Mutational analysis of a minibinder against a Gordonia LuxR-type protein

The target was an HTH luxR-type domain-containing protein from Gordonia, and the sequence used may represent only one domain of it. The site was a largely helical surface near its C terminus, mixing nonpolar and polar side chains. Structures and binding outcomes were all computed predictions, and none was measured.

Target sequence: MAAVVAEGDIFDAALAALIESAGYDATVVEPAQLTGLRNAAAILVRSAAMLGFVRRVPALRSVKIIFVGNGVAGFEHIRVSPRAPGAEEALHRALATAAGPPTPQSAPELANRVRLTERELEILRTYTLGATLRQTSRVHEIAESTVREHYRRVARRYEEAGRPIGNKAQLLVEFITDGWVRP

Starting 92-residue binder: DEESSFERLLEYLEELIEFFRGGGPPDPPDLLRLINRFLEDFKFDDDDDDPTQEVYRAFIRFVLALVREASNGHDLSPVEDVYRELRRAIRR

Here is the predicted structure of the unmutated complex.
């Protein structure tokens, strides 16, 4: 659930509607209700005053904060610039960062997740995590050409999903993004 | 030239570390997209087992450390240690 801290204008509801269109539950919350807030995965604020207020609520210290607004520097919140080109996509990325992916039954974003077989993942984890083609082929007892074929097919699937792969370092980054490789 | 490209990579990674130190990192997905953008110009898919592979392994350790510390938001020391290893691998 994502909580929008009310500023008392029509943009409270507009921001909540945008969050719901991205596949998340949204609730507009008055500042006085913040001390009783439960089950929030993310809190959205639109002003520096509300950012400061939320940070002073001890129960919300671990909750990720998304600042929708201009010009507030900081390292402990995600900033979304509402008037910049691509603002809606930036909001979607911030929500995914703070709250994780939306639920499968609500989310068209599952169409972009690249599916790999367990065999492909075993082989390409070895390859992207630092083994050469030859080392990978030896570990998995397959030909080097078979490792290369798996790599090319998986790279094509990422490319078809709008996530182009030009080298194995980029594939590693996409594996981290999809949770196939954990930090 | 691979060495020239890797020096540019080092410059970008130094800027990321300074951004991390000076104002706070993007959350991990945004950080990963930024790193991925930098990687478009680099050639890590070389099949050779020479110094390029050492650089790639150091790069893996750097990315994993950076993503871990971006999630925690506090301590850059492990990231800086791995960055120095990566720099040594690039420069010999």
């Amino acid at each position: 659930m994502a909580a929008v801290v009310a500023e008392g204008d029509i943009f409270d509801a507009a921001l909540a509607a945008l969050i719901e269109s991205a596949g998340y539950d949204a609730t507009v919350v008055e500042p006085a209700q913040l001390t009783g807030l439960r089950n929030a995965a993310a809190i959205l604020v639109r002003s520096a005053a509300m950012l400061g207020f939320v940070r002073r609520v001890p129960a919300l210290r671990s909750v990720k904060i998304i600042f929708v607004g201009n010009g507030v520097a900081g390292f402990e919140h995600i900033r979304v610039s509402p008037r910049a080109p691509g603002a809606e996509e930036a909001l979607h990325r911030a929500l995914a960062t703070a709250a994780g992916p939306p639920t499968p039954q609500s989310a068209p974003e599952l169409a972009n997740r690249v599916r790999l077989t367990e065999r492909e993942l075993e082989i390409l984890r070895t390859y992207t995590l630092g083994a050469t083609l030859r080392q990978t082929s030896r570990v998995h007892e397959i030909a080097e050409s078979t490792v290369r074929e798996h790599y090319r097919r998986v790279a094509r699937r990422y490319e078809e999903a709008g996530r182009p792969i030009g080298n194995k370092a980029q594939l590693l980054v996409e594996f981290i993004t999809d949770g196939w490789v954990r930090p | 030239d691979e060495e020239s490209s890797f020096e540019r990579l080092l410059e970008y990674l130094e800027e990321l570390i300074e951004f991390f130190r000076g104002g706070g990192p993007p959350d991990p997905p945004d950080l990963l997209r930024l790193i991925n953008r930098f990687l478009e110009d680099f050639k890590f898919d070389d099949d050779d087992d020479d110094p390029t592979q050492e650089v790639y392994r150091a790069f893996i350790r750097f990315v994993l450390a950076l993503v871990r510390e971006a999630s925690n938001g506090h301590d850059l020391s492990p990231v800086e240690d791995v960055y120095r290893e990566l720099r040594r691998a690039i420069r010999r």

The binder met the site through helix 2, helix 3 and the loop between them. Each step mutated the best design so far, called the parent sequence.

With L39F and V67T in place, the binder was predicted to underperform the parent sequence. In helix 2, Leu39 had packed against target Ala169 and Gln170 and made a backbone hydrogen bond to Asn167. Phe39 touched Asn167 and Ala169 without that bond, while Thr67 in helix 3 retained valine's contact with target Pro183. The binder shifted and Leu32 lost some packing, but neither mutation could be blamed alone.

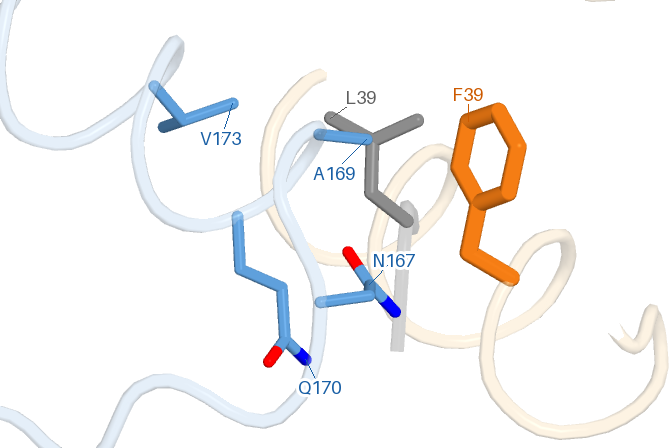
L39F near target Asn167, Ala169, Gln170 and Val173, with the old side chain gray, the new one orange and target residues blue. These views use one predicted model apiece and draw its polar contacts as dashes; the text goes by what most predictions agree on, which may be fewer bonds.

Against the parent sequence, the L32F variant lost heavily on predicted affinity. Leu32 in helix 2 had rested on target Val173, Ile176 and Thr177, whereas the variant could not be placed reliably. A rigid aromatic ring was probably too bulky for this patch.

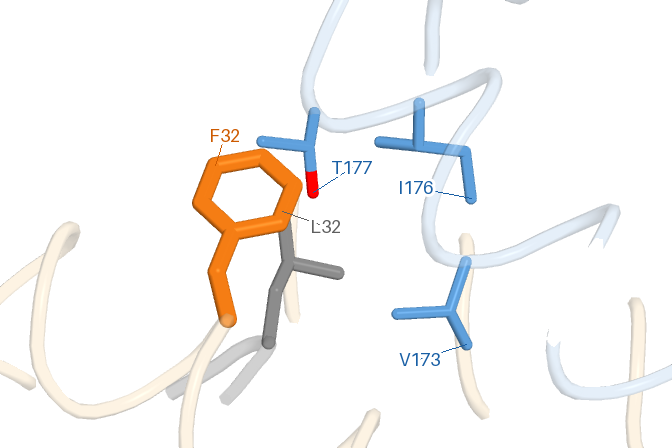
L32F overlaid on the earlier pose, with target Val173, Ile176 and Thr177.

All told, the L39R variant was expected to bind the target much more weakly. No dependable binding arrangement emerged. A long, charged arginine may have been poorly suited to leucine's place against target Ala169 and Gln170.

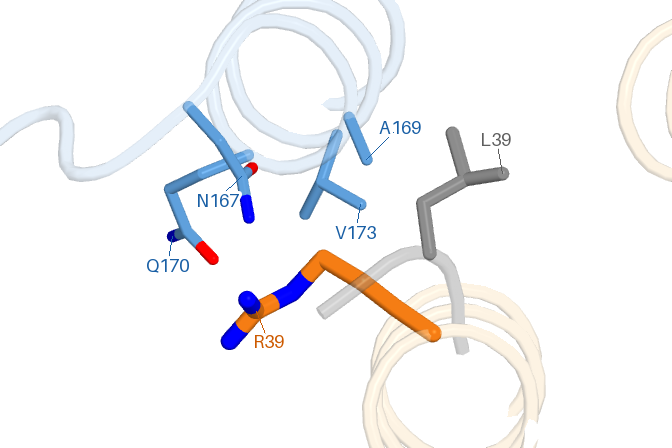
L39R beside target Asn167, Ala169, Gln170 and Val173.

Introducing F42W left predicted binding about steady, and the parent sequence was kept. Binder Phe42, in the loop, had hydrogen-bonded to target Asn167 through its backbone, and Trp42 only grazed that residue. The bond therefore seemed dispensable.

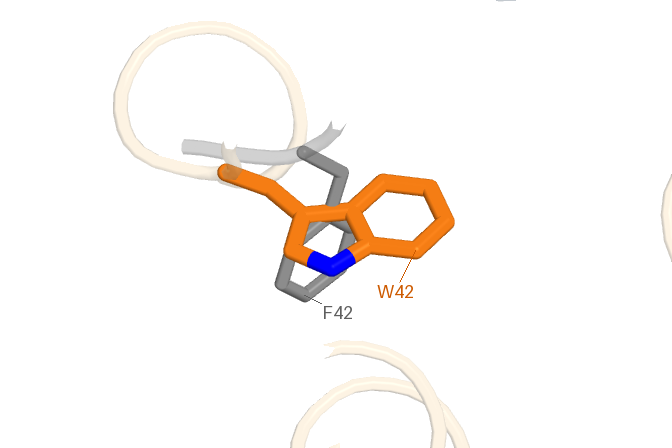
F42W, with the old binder overlaid on the new pose.

The modelled complex with the L32A variant was less tight than that of the parent sequence. Ala32 lost target Ile176 and scarcely reached Val173 and Thr177, and the binder moved. With phenylalanine apparently too large and alanine too small, this patch seemed to suit a medium-sized aliphatic side chain.

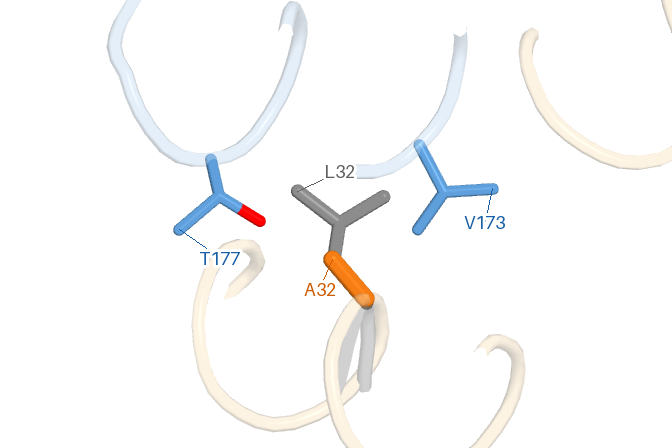
L32A near target Val173 and Thr177, with the old binder overlaid on the new pose.

With G24Y and D47E in place, the binder was predicted to outbind the parent sequence, and both mutations were carried forward. Neither loop position held a stable target contact before or after. The binder repositioned, losing the packing of Asn36 on target Val173 and the Phe42 backbone bond. The contacts did not explain the gain, and neither mutation was tested alone.

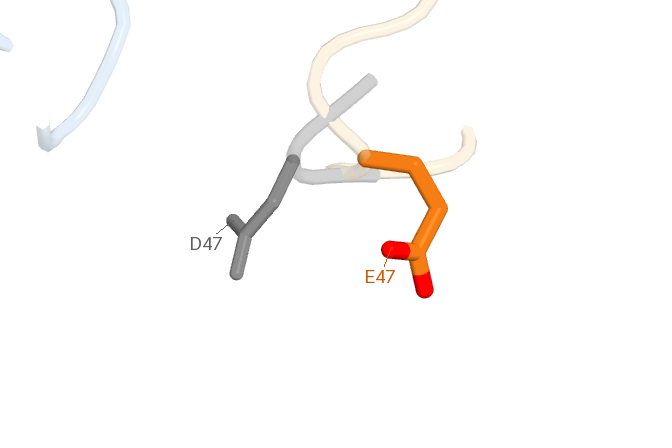
D47E, with the old binder overlaid on the new pose.

Against the new parent sequence, the I60L variant lost on computed affinity. Leu60 in helix 3 packed against target Leu129 and Leu172, as isoleucine had. Some contacts formed elsewhere, but binder Arg57 lost its hydrogen bond to Gln135 and Arg68 left Pro183. Moving the side-chain branch away from the backbone may have altered how the helix sat.

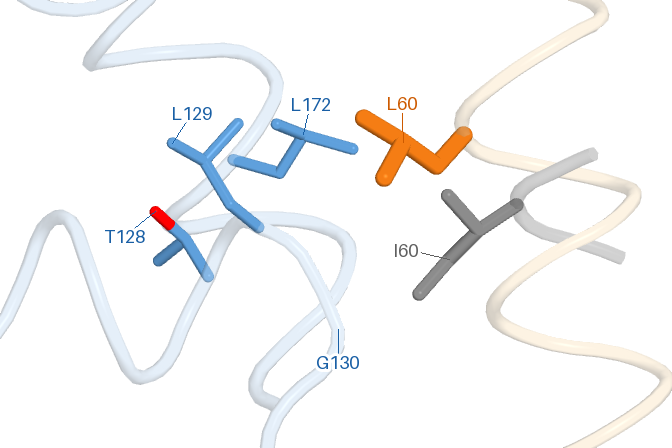
I60L among target Thr128, Leu129, Gly130 and Leu172.

Overall, the variant with D27G and D46M was expected to bind more weakly. Neither loop aspartate had engaged the target consistently. Gly27 remained unengaged, while Met46 gained packing on target Tyr127, Leu133 and Tyr151 in a shifted pose. Added nonpolar contact thus did not guarantee a gain, although glycine's flexibility could also have been responsible.

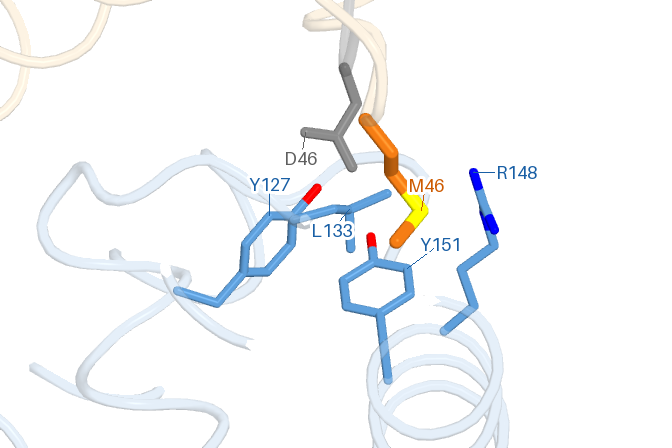
D46M near target Tyr127, Leu133, Arg148 and Tyr151, with the old binder overlaid on the new pose.

Introducing Y56N and V67A gave far looser predicted binding, with no trustworthy pose. In helix 3, Tyr56 had hydrogen-bonded to the backbone of target Thr128 and packed against Thr128, Gly130, Lys168 and Ala169, while Val67 had touched Pro183. Both replacements were smaller and probably left surface uncovered, but their effects were not separated.

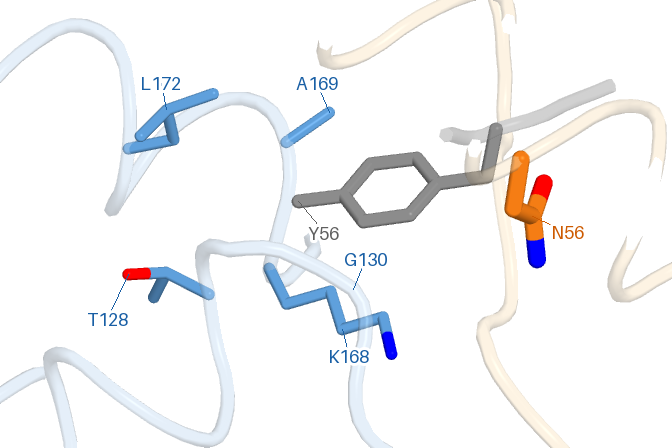
Y56N overlaid on the earlier pose, with target Thr128, Gly130, Lys168, Ala169 and Leu172.

The modelled complex carrying Y24F and L32A was much less tight than that of the parent sequence. Phe24, like tyrosine, had no lasting target contact. The pose changed, and Ala32 again made only marginal contact with target Val173 and Thr177. This agreed with the earlier L32A result, although a contribution from Y24F could not be excluded.

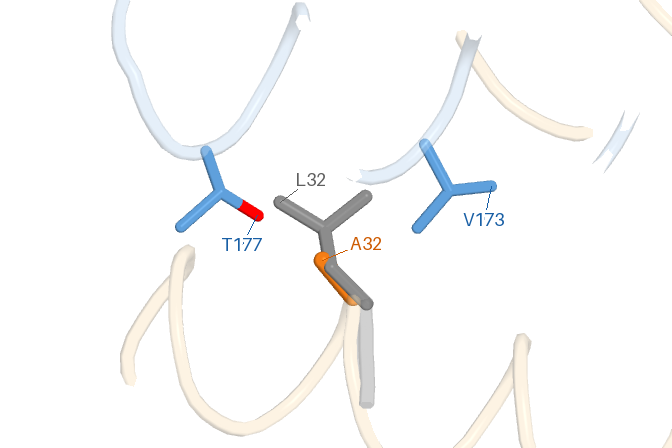
L32A beside target Val173 and Thr177, with the old binder overlaid on the new pose.

With R68M in place, the binder was predicted to roughly match the parent sequence, which was retained. Met68 in helix 3 lay against target Pro183 as arginine had, suggesting that this contact used the side chain's length more than its charge.

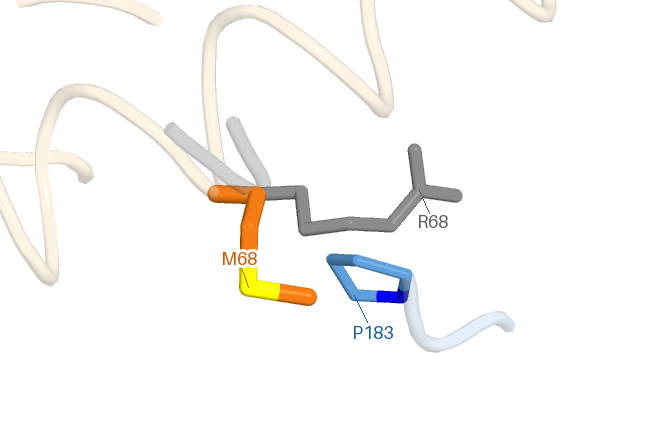
R68M next to target Pro183.

Against the parent sequence, the D1S variant won on predicted affinity and was carried forward. Neither residue at the binder's N terminus held a persistent target contact. The pose shifted and Arg57 lost its bond to target Gln135, so the contacts offered no explanation.

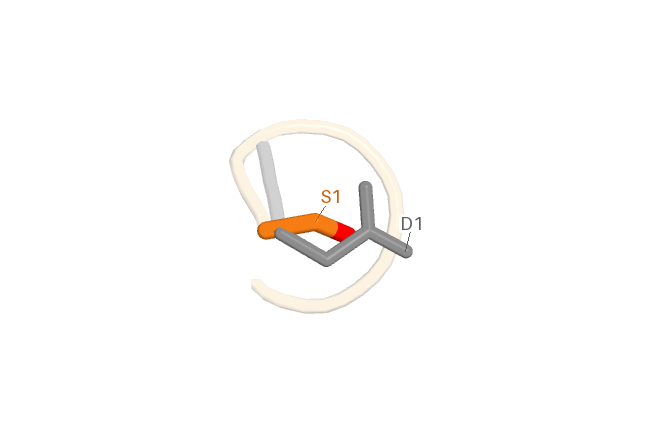
D1S, with the old binder overlaid on the new pose.

All told, the I60V variant was expected to bind more strongly, and it became the parent sequence. Val60 kept the packing on target Leu129 and Leu172 while the binder adjusted its position. Valine shares isoleucine's branch next to the backbone, which leucine lacks, and its smaller size may have let helix 3 settle better.

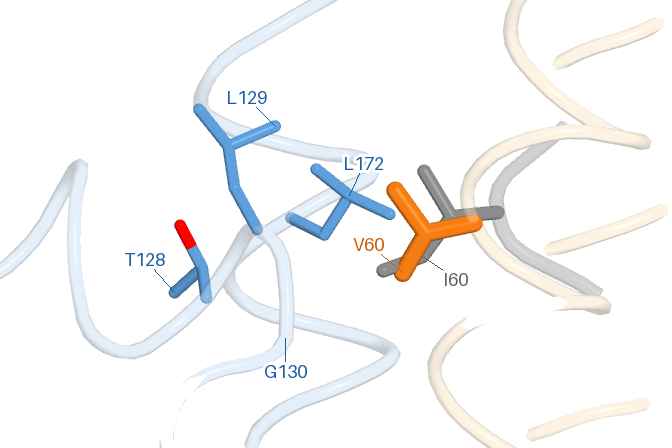
I60V among target Thr128, Leu129, Gly130 and Leu172.

Introducing Y56N and R68E loosened predicted binding greatly. Asn56 kept none of tyrosine's contacts, and Glu68 hardly reached target Pro183. Binder Glu47 had by now formed hydrogen bonds to target Tyr127 and the Leu133 backbone and a salt bridge to Lys168, and it lost these as the pose moved. New contacts from binder Asp46 and Asp48 did not compensate. Y56N was a likely cause, having appeared in another large loss, but it was never isolated.

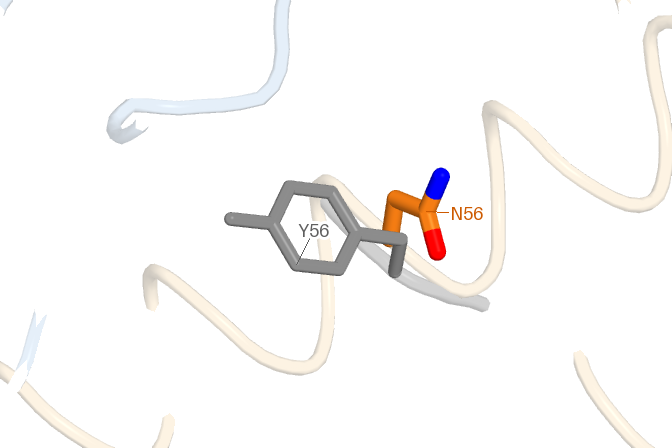
Y56N, with the old binder overlaid on the new pose.

The modelled complex with the N36K variant was about as tight as that of the parent sequence, which was kept. Asn36 in helix 2 had hydrogen-bonded to target Gln170 and touched Val173. Lys36 instead packed on Gln170, bonded to the Pro164 backbone and formed a salt bridge with Glu174. One set of polar contacts apparently substituted for another.

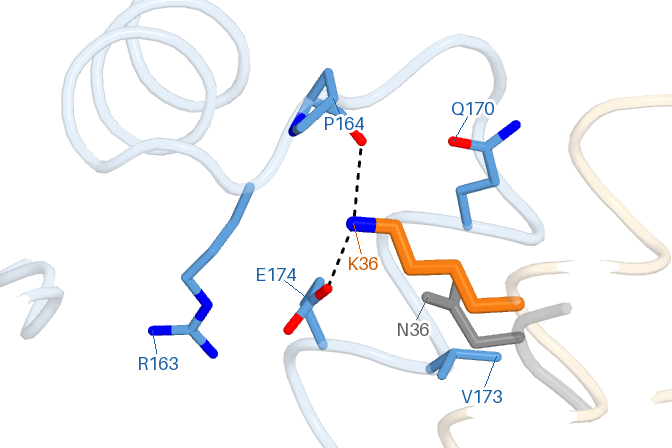
N36K near target Arg163, Pro164, Gln170, Val173 and Glu174.

With F44I and R68L in place, the binder was predicted to underperform the parent sequence. In the loop, Phe44 had packed on target Ala169, whereas Ile44 touched Lys168. Leu68 maintained contact with Pro183. The binder shifted and Glu47 again lost its polar contacts, which may have mattered, though neither mutation was isolated.

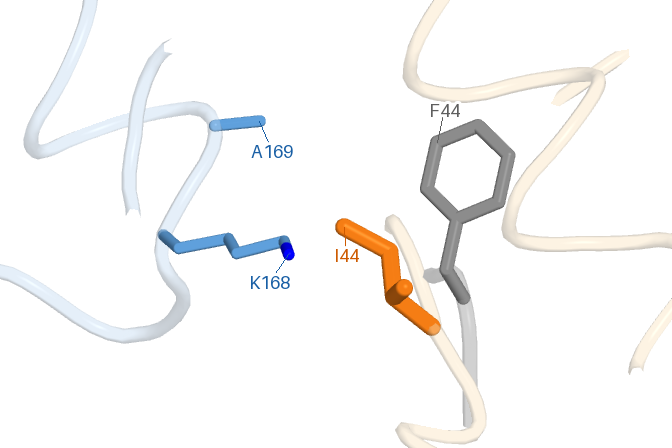
F44I beside target Lys168 and Ala169.

The best design carried D1S, G24Y, D47E and I60V. Its interface was modelled with confidence, and it was predicted to bind far better than the starting design.

Final sequence: SEESSFERLLEYLEELIEFFRGGYPPDPPDLLRLINRFLEDFKFDDEDDDPTQEVYRAFVRFVLALVREASNGHDLSPVEDVYRELRRAIRR

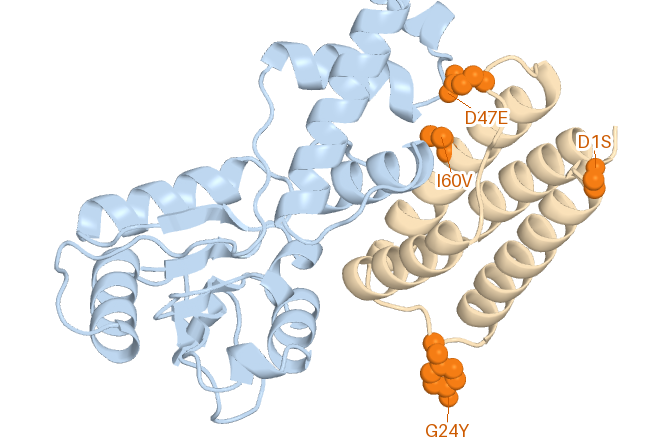
The final complex, with the target pale blue, the binder pale orange and side chains that differ from the start as orange spheres.

For this target, the predictions favored aliphatic side chains of well-matched size: binder Leu32 against target Val173, Ile176 and Thr177, Leu39 against Ala169 and Gln170, and Val60 against Leu129 and Leu172. Less directly, they supported an aromatic hydrogen-bond donor, Tyr56, beside target Thr128, Phe44 on Ala169, and acidic Glu47 near Tyr127 and Lys168. Binder Leu64 and Val67 added nonpolar contact around Pro183, although the former was never varied and the latter never alone.

The predictions tolerated asparagine or lysine at binder position 36, phenylalanine or tryptophan at 42, and arginine or methionine at 68. They disfavored phenylalanine or alanine at 32, arginine at 39, leucine at 60 and, in paired mutations, asparagine at 56. They also favored Ser1 and the pairing of Tyr24 with Glu47, for reasons that the contacts at those steps did not reveal.